Minibinder mutations against a Mesorhizobium CopG domain protein

An arginine near the N-terminus of the target, the ribbon-helix-helix protein CopG domain-containing protein from Mesorhizobium, puts a positive charge at one end of a mostly helical site. The rest of the site mixes leucines and alanines with charged and polar side chains.

Target sequence: MTRRSIAEELENAADRIADISRADLQIILRRAALMLRNVAGVPLDPMVADALDSIADEMNIGRSDLIQIVLREWLEANAYLPVRRIDEDSEMDGSA

Starting minibinder, 81 residues: SKKIKEFENFLKKQIKELAKEIREAAEKGDDNEEVIEKIEKKVNILSPNVDFFMELKDSDEDTDEAASEAISKLSSLLDRI

Binder helix 1 runs along the target from that arginine, R3, to A18, and binder helix 2 lies against target residues from R22 to A40. Each step makes one mutation in the working design, meaning the best binder so far. All structures and binding effects here are computed, and confirming them would take experiments.

Step 1. If D31N is tested, it should come out level with the starting design. In the loop between binder helices 1 and 2, D31 forms a salt bridge with target R3, touches target G62 and hydrogen bonds to the backbone of target R63 and S64. The neutral amide of N31 instead hydrogen bonds to target R3 and S64 and rests against target A40, which may make up for the lost charge pair. Elsewhere, binder L11 meets target I17 and binder V43 leaves target A33. D31 stays.

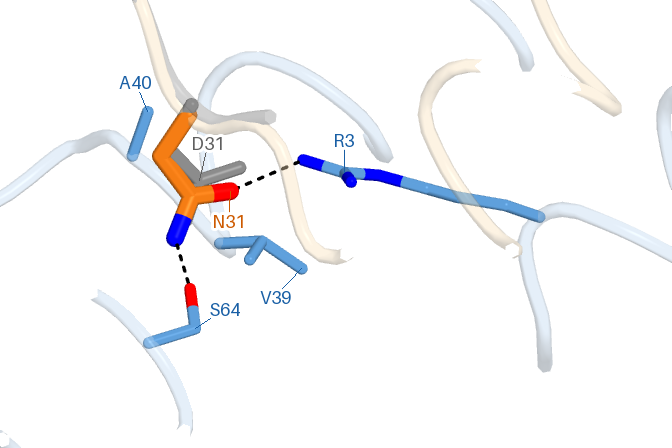
Binder mutation D31N, with the old binder laid onto the new pose, the old side chain in gray, the new one in orange, and target R3, V39, A40 and S64 in blue. Throughout, dashed lines are the polar contacts of just the one model drawn; only those that persist from model to model count as bonds in the text.

Step 2. With A19Q introduced, the predicted affinity for the target falls. Binder A19, in helix 1, sits against target A7 and E11. The glutamine variant cannot be placed reliably, so its contacts are unknown. A likely reason is that the helices approach closely here, leaving room for a methyl group and little more.

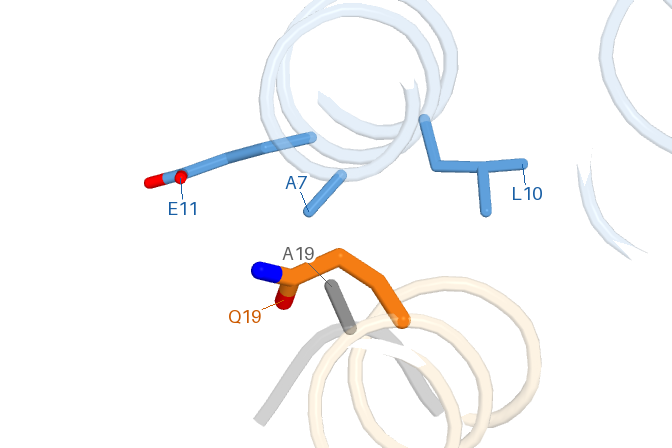
Binder mutation A19Q beside target A7, L10 and E11.

Step 3. In this model, I81V appears to leave the binder no better or worse at binding the target. This is the binder's last residue, and neither side chain makes lasting contact with the target. Binder L11 picks up target I17 while binder L18 loses target L10, with no evident net effect. The mutation is not kept.

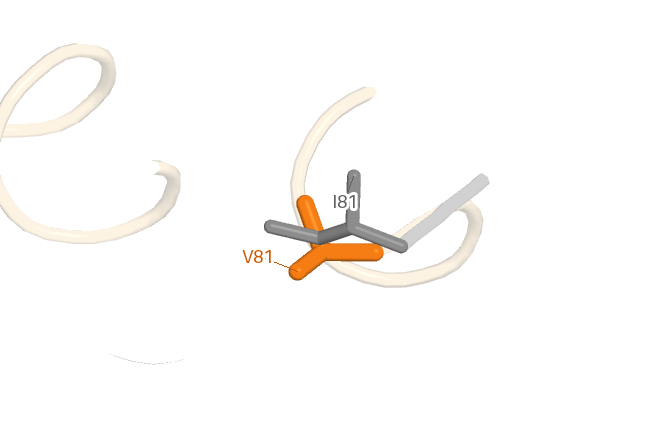
Binder mutation I81V, with no target residue near enough to draw.

Step 4. Introducing I15R lowers the binder's predicted affinity. I15, in binder helix 1, lies against the nonpolar side chains of target L10 and A14. No dependable bound structure emerges with arginine, which presumably brings a long, charged group into a spot that cannot easily hold or solvate it.

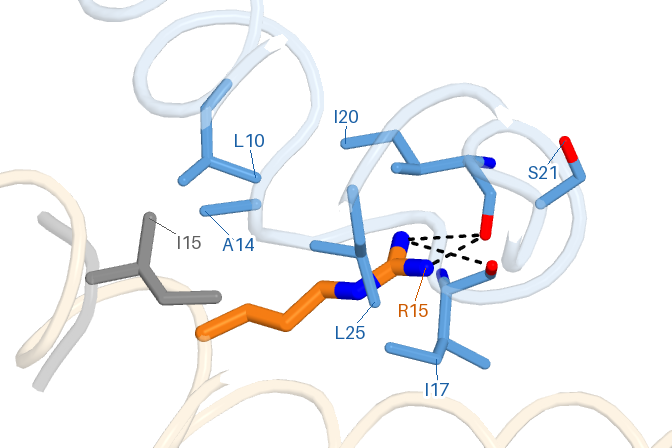
Binder mutation I15R among target L10, A14, I17, I20, S21 and L25.

Step 5. Modelled binding by the N44E variant resembles that of the working design. N44, in binder helix 2, only grazes target A33, and glutamate finds no consistent partner, even with target R37 in the neighborhood. The position seems peripheral, and N44 remains.

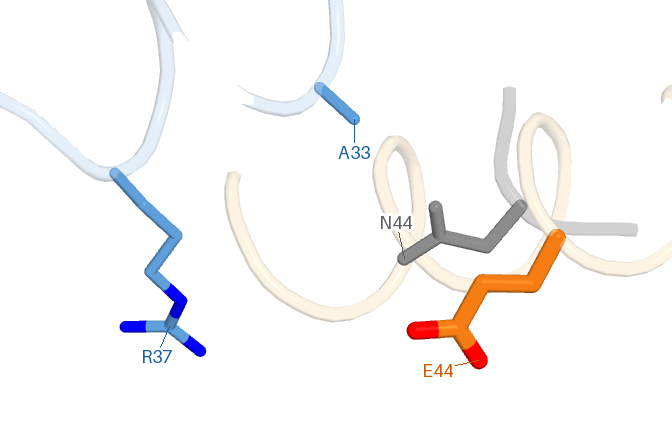
Binder mutation N44E near target A33 and R37.

Step 6. If S47T is tested, it is expected to match the working design. S47, in binder helix 2, hydrogen bonds to target Q26 through its backbone and side chain, whereas threonine only brushes target Q26 and L29. Binder E8 also loses target A18, and binder V43 loses target A33. The contacts do not explain why these losses carry no apparent cost. Serine is retained.

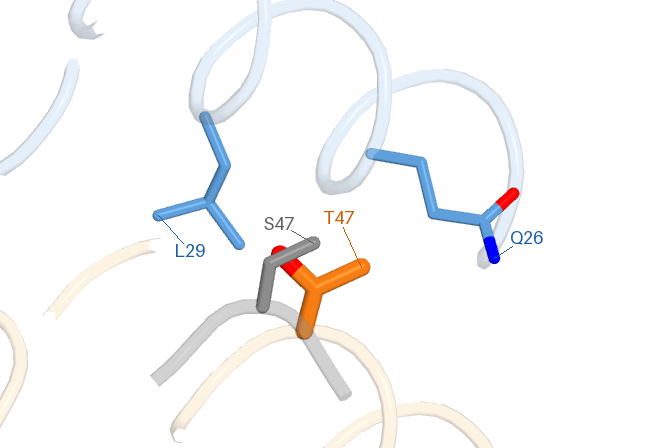
Binder mutation S47T with target Q26 and L29.

Step 7. With A19L introduced, computed affinity drops. Leucine replaces the small helix 1 side chain that fits against target A7 and E11, and the variant has no well-defined placement on the target. Since polar glutamine and nonpolar leucine both do worse than alanine, size is a likelier obstacle than polarity.

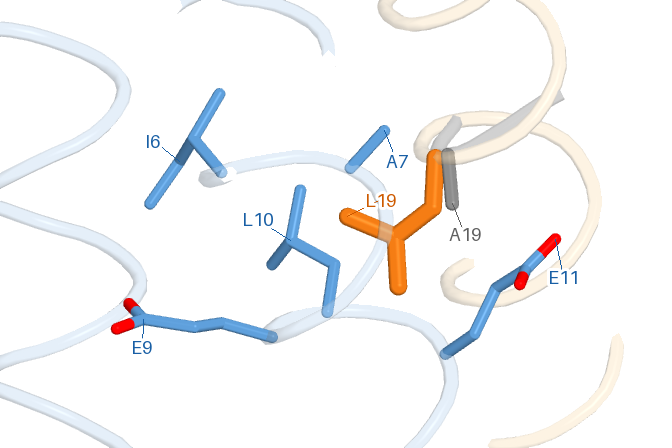
Binder mutation A19L, with the variant laid onto the earlier design's pose beside target I6, A7, E9, L10 and E11.

Step 8. In this model, E55L seems to make no difference to binding. Position 55 in binder helix 2 has no persistent target contact as either glutamate or leucine. A hydrophobic side chain generally helps only when it has a surface to cover, and this one apparently finds none. The working design is unchanged.

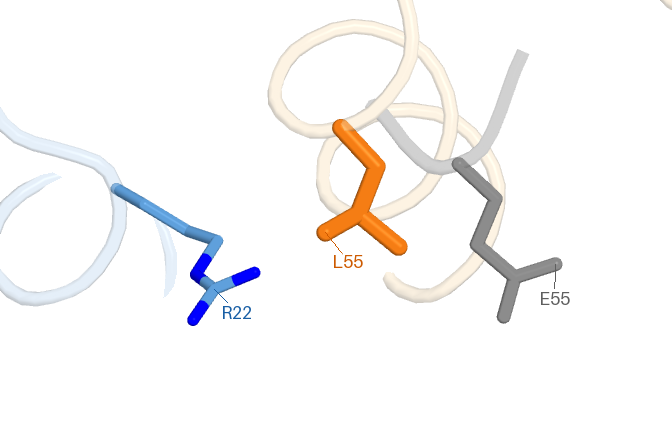
Binder mutation E55L with target R22.

Step 9. Introducing V43M keeps predicted affinity about where it is. V43, in binder helix 2, touches target L29 and A33, while the longer methionine reaches target A32, A33 and L36. Binder L18 loses target L10, however, and binder S47 loses its backbone hydrogen bond to target Q26. The gains and losses may cancel, and V43 stays.

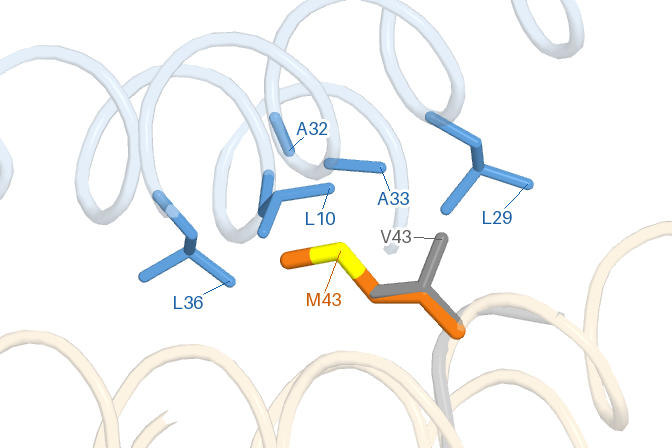
Binder mutation V43M with target L10, L29, A32, A33 and L36, the old binder laid onto the new pose.

Step 10. Predicted binding by the I36V variant is similar to that of the working design. I36, in binder helix 2, rests on target L36 and A40. Valine keeps those partners and adds target R37, while binder L11 gains target I17. Either branched nonpolar side chain seems adequate, and the mutation is not carried forward.

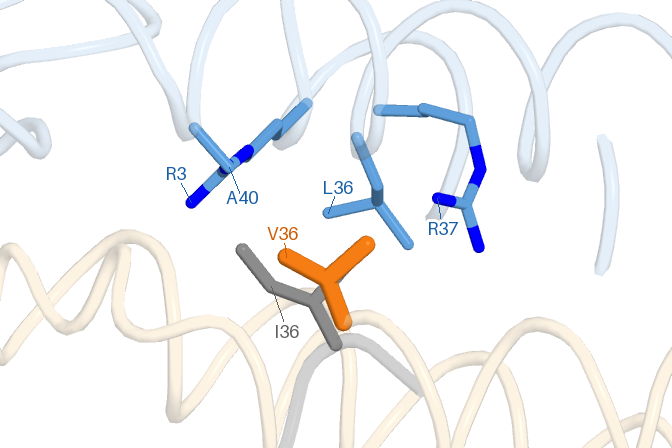
Binder mutation I36V with target R3, L36, R37 and A40, the old binder laid onto the new pose.

Step 11. If E40L is tested, it should come out far ahead of the working design. E40, in binder helix 2, lies along target R37 and forms a salt bridge with it. Leucine gives up the charge pair but still touches target R37 and also covers target A33 and L36, while binder V43 loses contact with target A33. Burying this nonpolar patch, probably along with the hydrocarbon stem of the arginine, seems to be worth more than a salt bridge that must compete with water. E40L joins the working design.

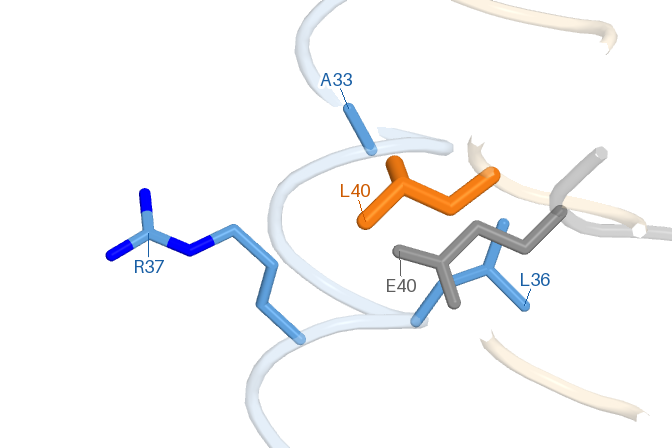
Binder mutation E40L beside target A33, L36 and R37.

Step 12. With D31R introduced, predicted affinity falls sharply. In the working design, now carrying L40, binder loop residue D31 pairs with target R3, touches target V39 and hydrogen bonds to the backbone of target R63 and S64. The arginine variant yields no trustworthy complex. Reversing the charge probably repels target R3, and arginine cannot accept hydrogen bonds as a carboxylate does.

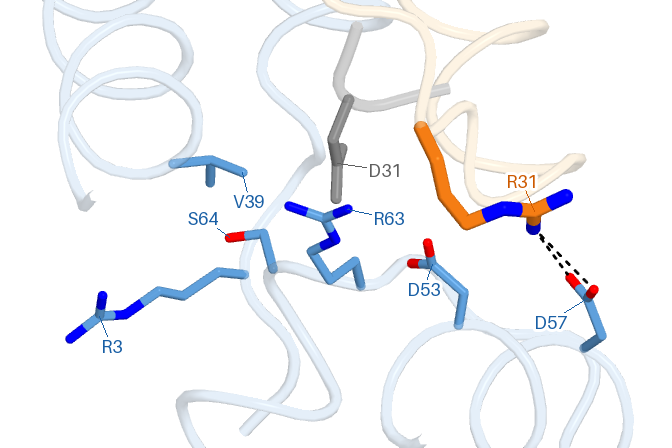
Binder mutation D31R with target R3, V39, D53, D57, R63 and S64.

Step 13. In this model, K12I appears to leave the binder much worse at binding the target. K12, in binder helix 1, leans on target A14, and how the isoleucine variant sits on the target is uncertain. That modest contact does not account for so large a loss. Possibly a flexible, positive side chain suits the area near target D15 better than a rigid, branched one.

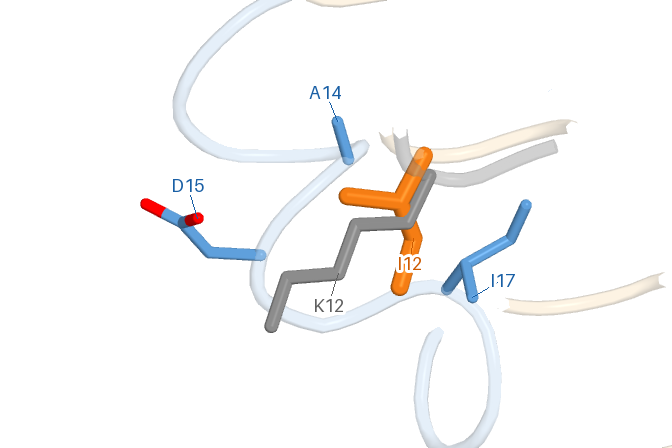
Binder mutation K12I near target A14, D15 and I17.

Step 14. Introducing D31N, this time alongside binder L40, lowers the computed affinity. Asparagine stays against target V39 and touches target S64, but the salt bridge to target R3 becomes a hydrogen bond and the bonds to the backbone of target R63 and S64 disappear. The same mutation is neutral in step 1, where it hydrogen bonds to target S64. The absence of that bond may explain the difference, and the pair of results shows that a mutation's effect can depend on the rest of the design.

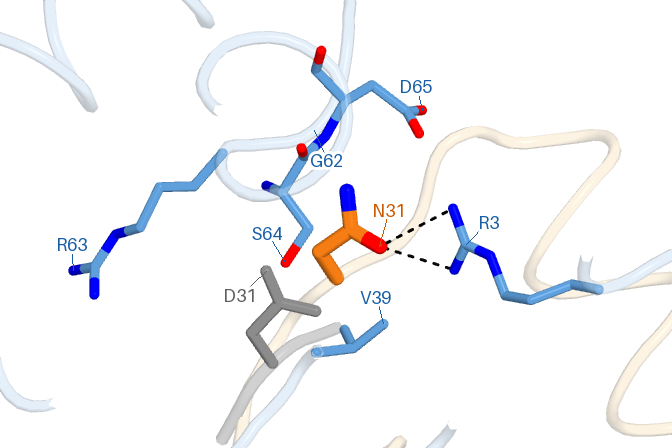
Binder mutation D31N with target R3, V39, G62, R63, S64 and D65.

Step 15. Modelled binding by the R23H variant trails that of the working design by a wide margin. R23, in binder helix 1, lies over target A7 and forms a salt bridge with target E11. No reliable arrangement is found for the histidine variant. Being shorter and mostly uncharged at neutral pH, histidine probably cannot reproduce that pairing.

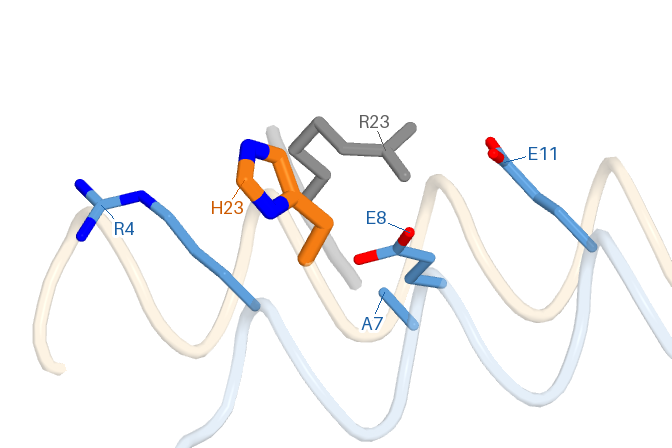
Binder mutation R23H beside target R4, A7, E8 and E11.

Step 16. If I15Y is tested, it should fall far behind the working design. Isoleucine at this helix 1 position fits against target L10 and A14, whereas tyrosine leaves the bound structure unresolved. Like the arginine of step 4, tyrosine is larger and has a polar tip, so both results suggest a spot suited to a compact hydrocarbon side chain.

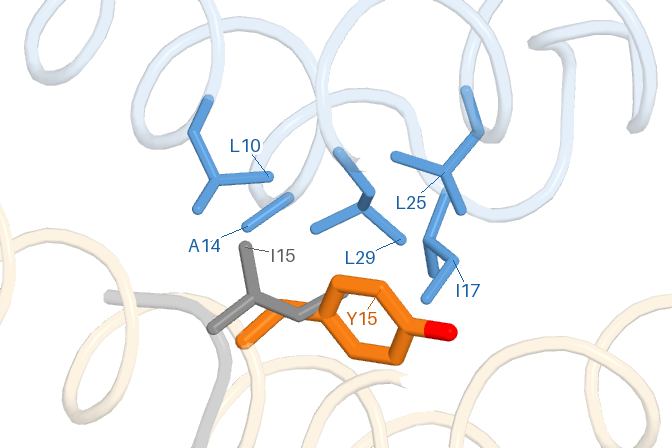
Binder mutation I15Y among target L10, A14, I17, L25 and L29.

Step 17. With M54F introduced, predicted affinity rises greatly. M54, in binder helix 2, touches target R22, and phenylalanine covers target S21 as well. Elsewhere, binder K12 gains target I17, binder V43 regains target A33 and binder V50 gains target Q26, although binder K57 loses a hydrogen bond to the backbone of target A18. A flat, rigid ring makes a good partner for arginine, and the wider changes suggest that both helices seat more snugly. M54F joins E40L in the working design.

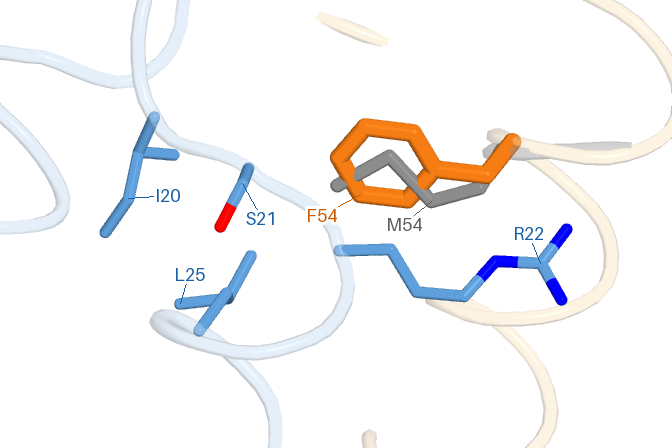
Binder mutation M54F with target I20, S21, R22 and L25, the old binder laid onto the new pose.

Step 18. In this model, L18F appears to weaken binding. L18, in binder helix 1, touches target L10, but phenylalanine holds no stable contact with the target. A new contact between binder I22 and target L36 evidently does not compensate. The ring may be the wrong shape for the space that leucine fills, and L18 stays.

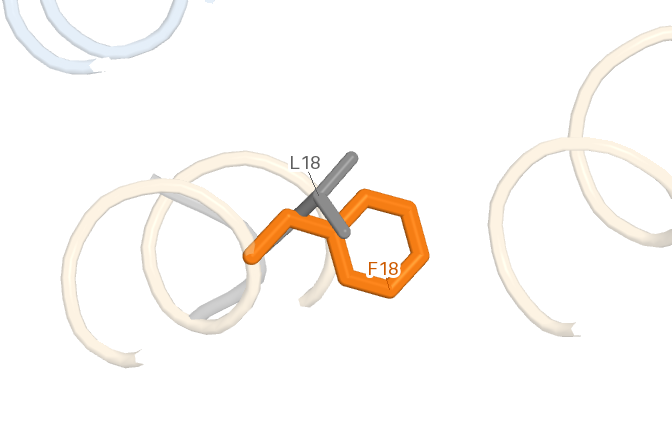
Binder mutation L18F, with the old binder laid onto the new pose and no target residue near enough to draw.

The best design overall carries E40L and M54F. It is predicted to bind far better than the starting design, and its interface is modelled with confidence.

Final sequence: SKKIKEFENFLKKQIKELAKEIREAAEKGDDNEEVIEKILKKVNILSPNVDFFFELKDSDEDTDEAASEAISKLSSLLDRI

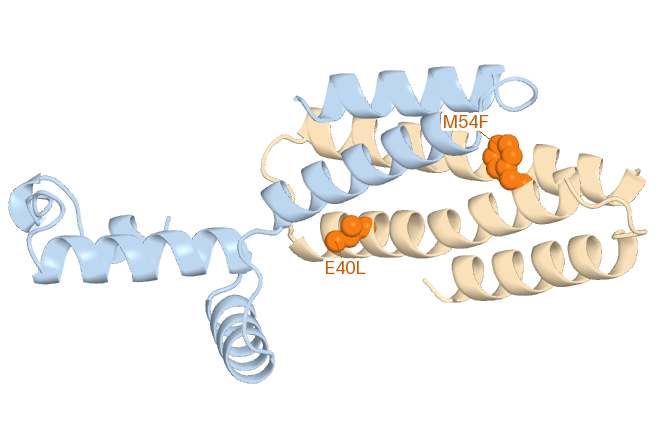
The whole final complex, with the target in pale blue, the binder in pale orange and the side chains that differ from the start, binder L40 and F54, as orange spheres.

On binder helix 2, the predictions favor well-placed nonpolar side chains: leucine at position 40 against target A33, L36 and R37, and phenylalanine at position 54 against target S21 and R22. Binder I36, I39, V43 and V50 complete this face, while binder S47 and D51 hydrogen bond to target Q26. Conservative changes at binder positions 36, 43 and 47 bring no predicted gain, nor do the mutations at the outlying positions 44, 55 and 81.

On binder helix 1, the predictions favor the original residues wherever alternatives are tried: lysine at 12, aliphatic side chains at 15 and 18 against target L10, a small alanine at 19, and arginine at 23 to pair with target E11. Aspartate is the safest choice at binder position 31, although its contacts with target R3 and the target backbone are not among those seen in the final complex. The changes to avoid in the binder are added bulk at 15, 18 or 19, replacement of K12 or R23 by shorter uncharged residues, and a positive charge at 31.